# Mutating a minibinder against UreE

The target is UreE from Helicobacter bizzozeronii, an accessory protein that helps deliver nickel to urease. Its site has two parts: a C-terminal strand with the loop leading into it, and a patch of basic and nonpolar residues nearer the N-terminus.

Target sequence: MLAESVLGNLKEGGSSKELDFIDLEWFDAQKRMGRFTSQKGAELVLKLKNPPKMGLCDGDILFEDATSLIAINIIPTPTLHVYADSTAQVARLCYEVGNRHASLYYGDSPLSFKTPFERPLQVLFDKLALRYEVLKSKLDASQRISVSAPHADPLQEGSAPLKFKSALDLQIVIKK

Starting binder, 63 residues: GEIYINVKPNTTAYDIIDFLEDYLMDNPDAEIYLVRGGKYLLITADTLIDSSREELKERIESL

The predicted pose of the binder on its target:
């Protein structure tokens, strides 16, 4: 079956239909294309023309027929839950995590944040004297803190192949 | 025809993946080569369908 859009979310209302789930890793929530097998063995191809702004969220519905729904289940992962006591601590925490290019999520309480568990981040939080705990948690895309960086749009009018051999430059070559 | 795009400095592997997804969504039959020096990596719509983003990131970074 083919999913070209998100149809809704399980949190937005009840349904009497049978529930089936695609188990999705948090780091795959931004995929626009994918092949998945549901918990009940249904095969689904994802091709999202208009992906959700934050990515695929827990409970997002990808398929619905007369009797059944297929929704996203975000797989829980070991997660650092970090707690700040002031806006100054928040600024320092977010700056340090951002400087390491680590994924960051809003936490479930004020001035708290979540990040996938990595030992270097745990060491950082120890160094900053921040309170934290490690719990298995769903890193839901609705809580993701996105960077507002315009990615370089690498698509331009065609140019000649690179003529030099000493540069480590990367080139994209598209053949239609 | 062929299109050649020089990747700007500070472009991340995830930036490249986002571009590839956008392009291949509208151009599903295209063949895209990521080229550095004498090495290349072929990306198609099937590559994006069959790989996790993290797997593809690692392949791009190792190129």
């Amino acid at each position: 079956m083919l999913a070209e859009s998100v149809l809704g979310n399980l949190k937005e209302g009840g349904s009497s239909k049978e529930l089936d789930f695609i188990d999705l890793e948090w780091f795959d929530a931004q995929k626009r294309m994918g092949r998945f097998t549901s918990q009940k063995g249904a095969e689904l191809v994802l091709k999202l023309k208009n992906p959700p702004k934050m990515g695929l969220c827990d409970g997002d519905i990808l398929f619905e027929d007369a009797t059944s729904l297929i929704a996203i289940n975000i797989i829980p992962t070991p997660t650092l839950h970090v707690y700040a006591d002031s806006t100054a601590q928040v600024a320092r925490l977010c700056y340090e995590v951002g400087n390491r290019h680590a994924s960051l999520y809003y936490g479930d309480s004020p001035l708290s944040f979540k990040t996938p568990f990595e030992r270097p981040l745990q060491v950082l939080f120890d160094k900053l004297a921040l309170r934290y705990e490690v719990l298995k948690s769903k890193l839901d895309a609705s809580q993701r803190i996105s960077v507002s960086a315009p990615h370089a749009d690498p698509l331009q009018e065609g140019s000649a192949p690179l003529k030099f051999k000493s540069a480590l430059d990367l080139q994209i070559v598209i053949k239609k | 025809g062929e299109i050649y795009i020089n990747v700007k400095p500070n472009t991340t592997a995830y930036d490249i993946i986002d571009f590839l997804e956008d392009y291949l969504m509208d151009n599903p039959d295209a063949e895209i080569y990521l080229v550095r020096g004498g090495k290349y990596l072929l990306i198609t719509a099937d590559t994006l369908i069959d790989s996790s983003r993290e797997e593809l990131k690692e392949r791009i970074e190792s190129l």

All structures and binding effects described here are computed, and none is measured. Each mutant is made from, and compared with, the best binder so far, called the reference. Residues belong to the binder unless identified as the target's.

## Glu2Val and Arg53Met

Q: Glu2 forms a salt bridge with target Lys175, while Arg53 touches target Asp28, Gln30 and Lys31. What happens when both become nonpolar?

A: Predicted affinity decreases sharply, and the binder cannot be placed reliably. Losing the salt bridge may contribute, but there are no dependable contacts to interpret.

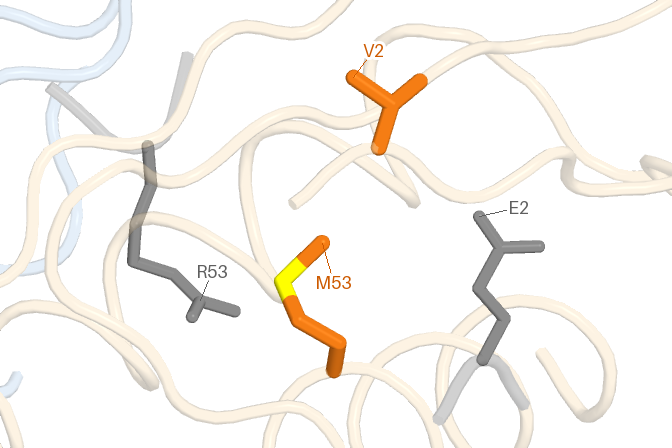
Arg53Met and Glu2Val, with the old binder overlaid on the new pose: old side chains are gray, new ones orange, and target residues, elsewhere blue, too distant to draw. The close-ups each come from a single predicted structure, whose polar contacts are dashed; the description keeps to bonds found in a majority of the models.

## Ile49Leu and Arg53Phe

Q: In the second helix, Ile49 rests on target Gly34 and Arg35. Arg53, in the third, lies against target Gln30 and Lys31. How do leucine and phenylalanine fare?

A: Predicted affinity increases, and this mutant becomes the reference. Leu49 additionally reaches target Met33 and Lys47, Phe53 lies against target Asp28 and Lys31, and Asp18 gains a salt bridge to target Arg32. Fuller nonpolar packing probably helps, though neither mutation is tested alone.

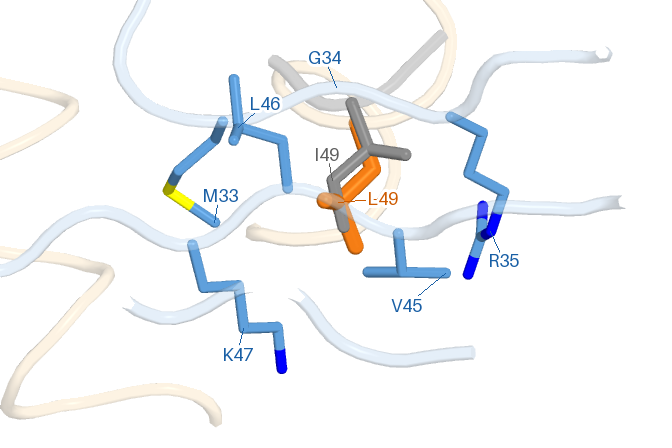
Ile49Leu beside target Met33, Gly34, Arg35 and Lys47.

## Asp46Glu

Q: Asp46, in the second helix, pairs with the charge of target Arg35. Does a longer acid matter?

A: Predicted affinity holds steady, so the reference stays. Glu46 makes the same salt bridge, suggesting that either length can reach the flexible arginine.

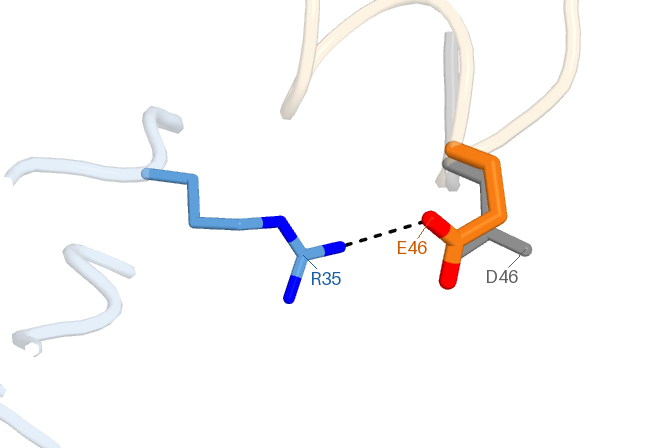
Asp46Glu beside target Arg35.

## Arg36Val

Q: Arg36, on the second strand, touches target Ala167, Leu168 and Leu170 and hydrogen-bonds to the backbone there. What does valine do?

A: A slight increase in predicted affinity makes this the reference. Val36 gives up the hydrogen bond but sits among target Phe164, Leu168 and Leu170, nonpolar surroundings that plausibly suit it better than a charged residue.

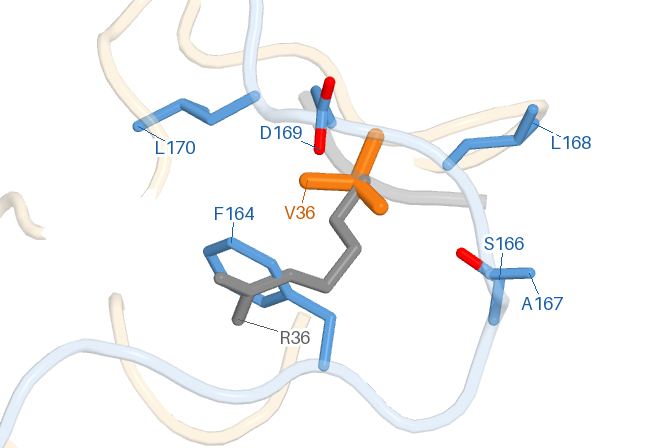
Arg36Val among target Phe164, Leu168 and Leu170.

## Tyr14Trp, Ile16Val and Glu21Asn

Q: Along the first helix, Tyr14 hydrogen-bonds to target Gln30, Ile16 touches target Leu170, and Glu21 forms a salt bridge with target Lys31. What follows from changing all three?

A: Predicted affinity is essentially unchanged, and the mutant is set aside. Trp14 and Val16 only graze the target, while Asn21 hydrogen-bonds to the backbone of target Gln30 and Arg32. New packing by Ile5 may offset the lost contacts.

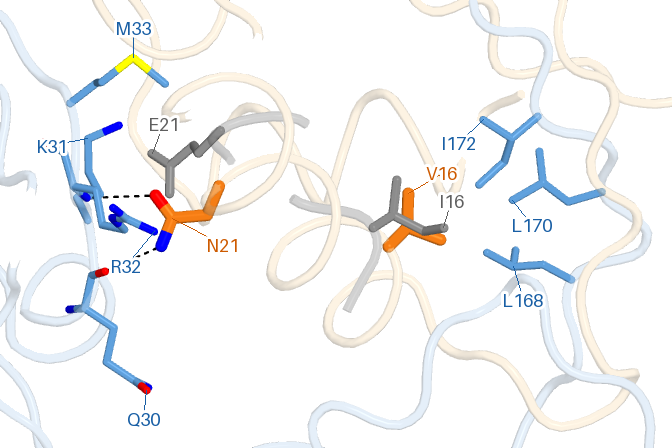
Glu21Asn and Ile16Val with target Gln30, Arg32, Leu168 and Leu170.

## Asn6Ile, Glu21Asn and Asp46Glu

Q: The loop residue Asn6 hydrogen-bonds to target Gln171, while Glu21 and Asp46 pair with target Lys31 and Arg35, respectively. How does this combination fare?

A: It increases predicted affinity, and all three mutations carry forward. Ile6 leans on target Gln171, Asn21 touches target Arg32, and Glu46 keeps the salt bridge. The latter two mutations appear in earlier neutral mutants, so packing by Ile6 is a possible cause, but it is never isolated.

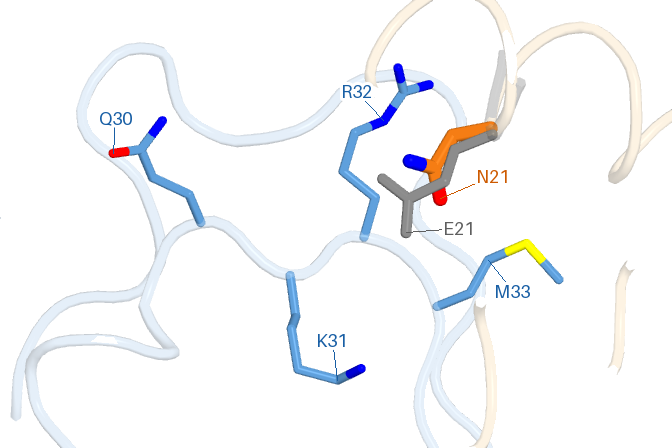
Glu21Asn beside target Gln30, Lys31, Arg32 and Met33.

## Thr12Pro

Q: Thr12 sits in a loop and has no lasting contact with the target. What does proline do here?

A: Predicted affinity decreases, and threonine stays. Pro12 makes no lasting contact either, but the binder shifts: Ile3 loses its backbone bond to target Ile174, while Glu2 and Tyr4 pair with target Lys175 and Val173. Proline's rigidity may alter strand pairing in this particular reference.

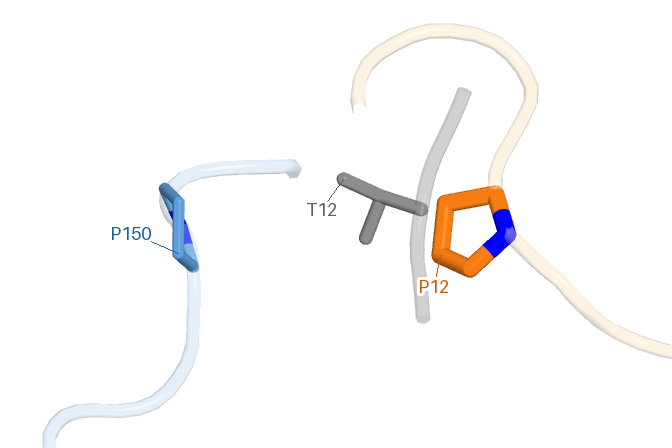
Thr12Pro near target Pro150.

## Glu2Trp, Ala30Leu and Tyr33Ile

Q: The strand residues Glu2 and Tyr33 both touch target Lys175, Tyr33 bonds to the backbone of target Val173, and Ala30 skims the target's C-terminus. What if all three are replaced with large nonpolar residues?

A: The mutant is dropped because predicted affinity decreases. In a shifted pose, Trp2 has a backbone bond to target Lys175 instead of a salt bridge, and Leu30 and Ile33 find no stable partner. Disturbed strand pairing is a likely cause.

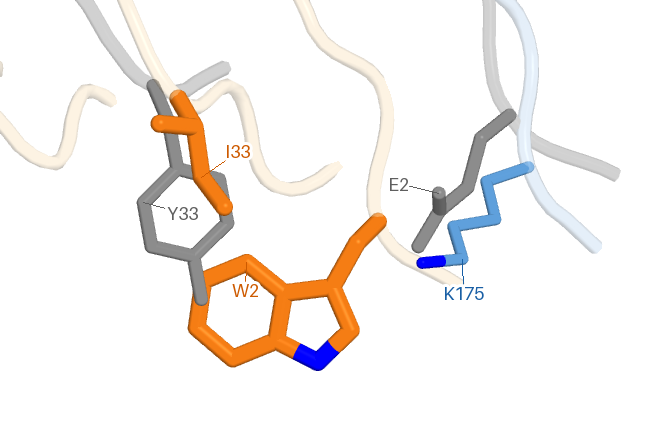
Glu2Trp and Tyr33Ile near target Lys175, with the old binder overlaid on the new pose.

## Asn10Gly, Tyr14Trp and Val35Leu

Q: The loop residue Asn10 has no regular target partner, Tyr14 touches target Gln30, and Val35 pairs its backbone with target Gln171. What is the combined effect of replacing them?

A: Predicted affinity decreases, leaving the reference in place. Leu35 adds packing against target Gln171, but Trp14 only brushes target Phe27, and Asp18 loses its bonds to target Arg32. Gly10 stays unengaged and may make the loop too flexible.

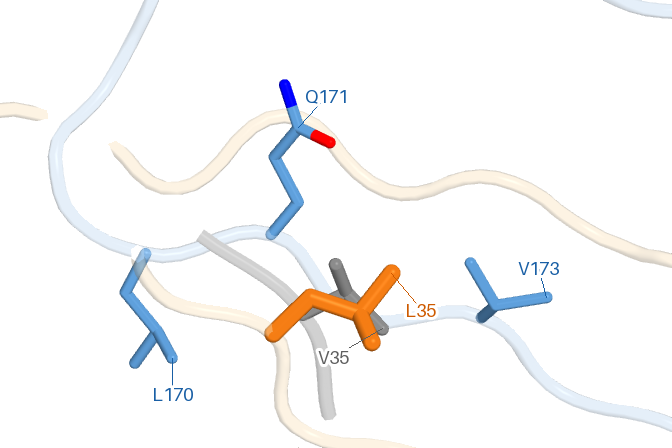
Val35Leu beside target Leu170, Gln171 and Val173.

## Asn21Asp, Val35Tyr and Phe53Arg

Q: Asn21 touches target Arg32, Val35 pairs with target Gln171, and Phe53 covers target Gln30 and Lys31. What do an acid, a tyrosine and the original arginine bring?

A: They decrease predicted affinity and are not kept. Asp21 bonds to the backbone of target Arg32 and Met33, Tyr35 reaches target Val173, and Arg53 spreads over target Phe27, Asp28, Gln30 and Lys31. These contacts do not explain the decline, though Asp18 again loses its salt bridge.

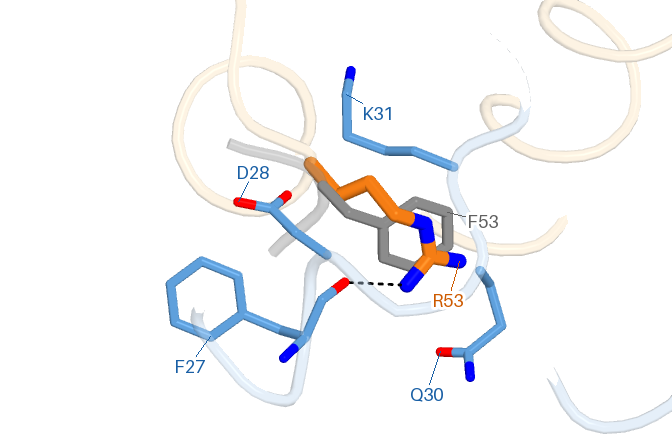
Phe53Arg with target Phe27, Asp28, Gln30 and Lys31.

## Tyr14Trp, Val35Leu and Glu54Met

Q: Tyr14 meets target Gln30, Val35 pairs with target Gln171, and Glu54, in the third helix, lies against target Phe27. How does this trio fare?

A: Predicted affinity increases, giving a new reference with a shifted pose. Leu35 contacts target Gln171 and Val173, while Met54 rests on target Phe27 and Trp14 grazes it. Methionine plausibly suits that ring better than an acid does. However, the earlier mutant with Trp14 and Leu35 also carries Gly10, so their difference could reflect gaining Met54, keeping Asn10, or both.

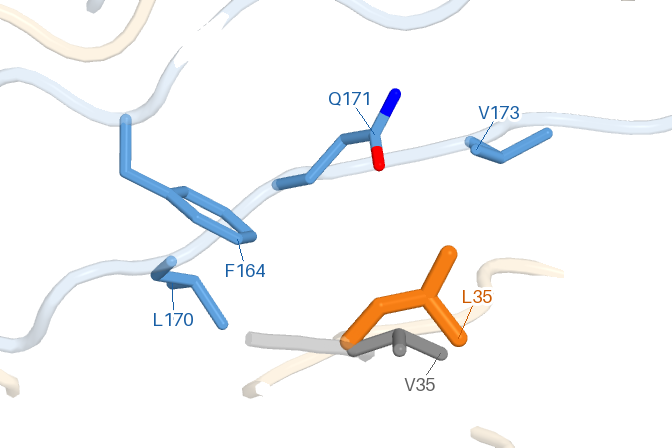
Val35Leu with target Phe164, Leu170, Gln171 and Val173.

## Gly1Asn, Lys8Tyr and Trp14Met

Q: Gly1 lightly touches the target's C-terminus, Lys8 skims target Pro150 to Ala152, and Trp14 brushes target Phe27. Do mutations at these margins matter?

A: Predicted affinity decreases, and none is retained. Asn1 and Tyr8 remain marginal, and Met14 has no lasting contact. The binder moves, separating Tyr4 from target Pro161 and Ile5 from target Pro154, so the cost may be indirect.

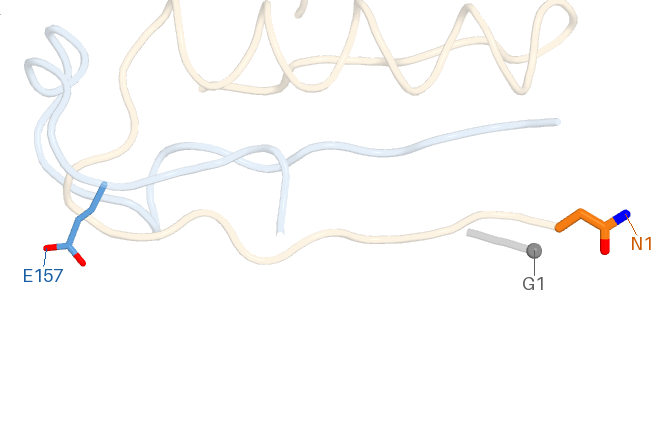
Gly1Asn near target Glu157.

## Val7Leu, Glu31Thr and Ser62Ala

Q: Val7 nestles against target Ser166, Leu170 and Ile172, Glu31 pairs its backbone with target Lys175, and Ser62 has no regular target partner. What do these replacements change?

A: Predicted affinity barely moves, and the reference stands. Leu7 adds target Phe164, Thr31 keeps the backbone bond, and Ala62 remains unengaged. Position 31 probably tolerates the swap because its contact uses the main chain.

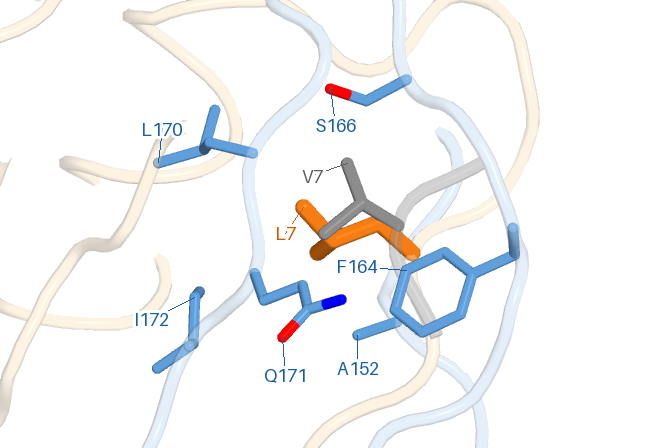
Val7Leu among target Phe164, Ser166, Leu170 and Ile172.

## Asn21Asp

Q: Asn21 lies against target Lys31 and Arg32 and bonds to the backbone of target Gln30 and Arg32. What does a negative charge do on its own?

A: It leaves predicted affinity about level and is not adopted. The pose shifts, and Asp21 keeps the packing and the bond to target Arg32. No salt bridge forms, which may be why the charge adds nothing.

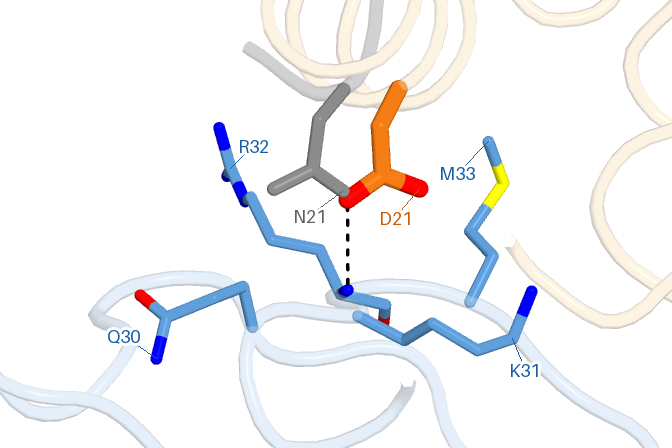
Asn21Asp beside target Gln30, Lys31 and Arg32.

## Val7Leu and Thr12Pro

Q: Val7 touches target Ser166, Leu170 and Ile172, and Thr12 now meets target His101. What happens when both loop residues change?

A: No clear change in predicted affinity results, so the reference remains. Leu7 makes backbone bonds with target Pro154 and Leu170, and Pro12 still meets target His101. Proline's earlier cost thus seems to depend on the surrounding sequence or pose.

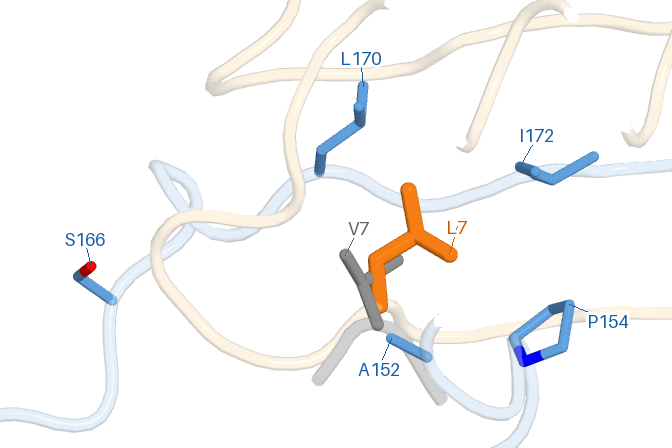
Val7Leu with target Pro154, Leu170 and Ile172.

## Ile3Arg

Q: On the first strand, Ile3 touches target Pro154 and Glu157 and pairs with target Ile174. How does arginine compare?

A: Predicted affinity is much the same, and isoleucine stays. Arg3 lies against target Leu155, with its charge near the similarly positive target Lys176. The backbone pairing survives and probably matters more than the side chain.

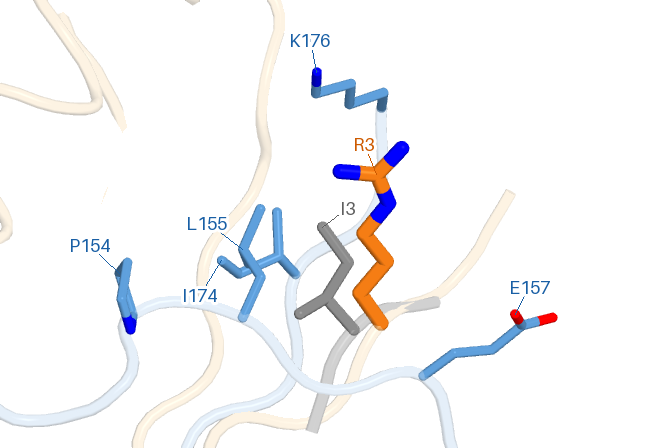
Ile3Arg with target Leu155, Ile174 and Lys176.

## Ile6His and Asp22Trp

Q: Ile6 now touches target Leu155 and Leu162, while Asp22, in the first helix, forms a salt bridge with target Arg32. What do two rings do here?

A: Predicted affinity stays roughly even, and the reference is retained. His6 meets target Lys165 and Leu168, while Trp22 spans target Arg32, Pro51 and His151. This broader packing may compensate for the lost salt bridge.

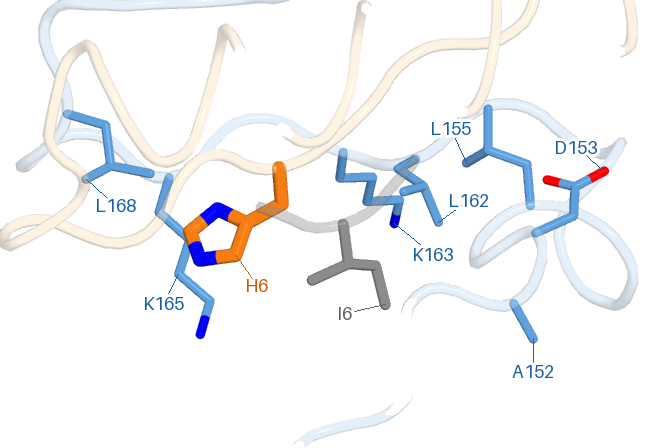
Ile6His among target Leu155, Leu162, Lys165 and Leu168.

## The overall best design

The best design carries Asn6Ile, Tyr14Trp, Glu21Asn, Val35Leu, Arg36Val, Asp46Glu, Ile49Leu, Arg53Phe and Glu54Met. Predicted affinity increases greatly over the start, and the interface is modelled with confidence.

Final sequence: GEIYIIVKPNTTAWDIIDFLNDYLMDNPDAEIYLLVGGKYLLITAETLLDSSFMELKERIESL

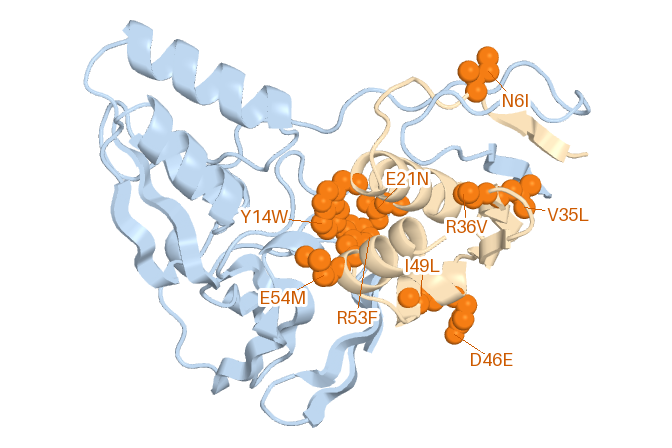
The final complex, with the target pale blue, the binder pale orange and the mutated side chains as orange spheres.

## What this target wants from a binder

The predictions favor backbone pairing along the target's C-terminal strand, through binder positions 3, 5, 31, 33 and 35. They also favor nonpolar side chains at 5, 7, 19, 32, 34, 35 and 36, covering target Leu170, Ile172, Val173 and Ile174. An acid at position 2 complements target Lys175. Both mutants that replace it lose predicted affinity, although each carries other mutations.

At the other patch, the favored design sets Met25, Leu48 and Leu49 against target Met33, and Phe53 and Met54 against target Phe27. Acids at 46 and 50 pair with target Arg35, with either length serving at 46. Position 21 accepts asparagine or aspartate.

The predictions argue against combinations that disturb the strand pairing, and suggest avoiding arginine at 36 and, less certainly, at 53. They also counsel care with glycine or proline in the loop before the first helix, where even a residue with no lasting target contact can change how the binder sits.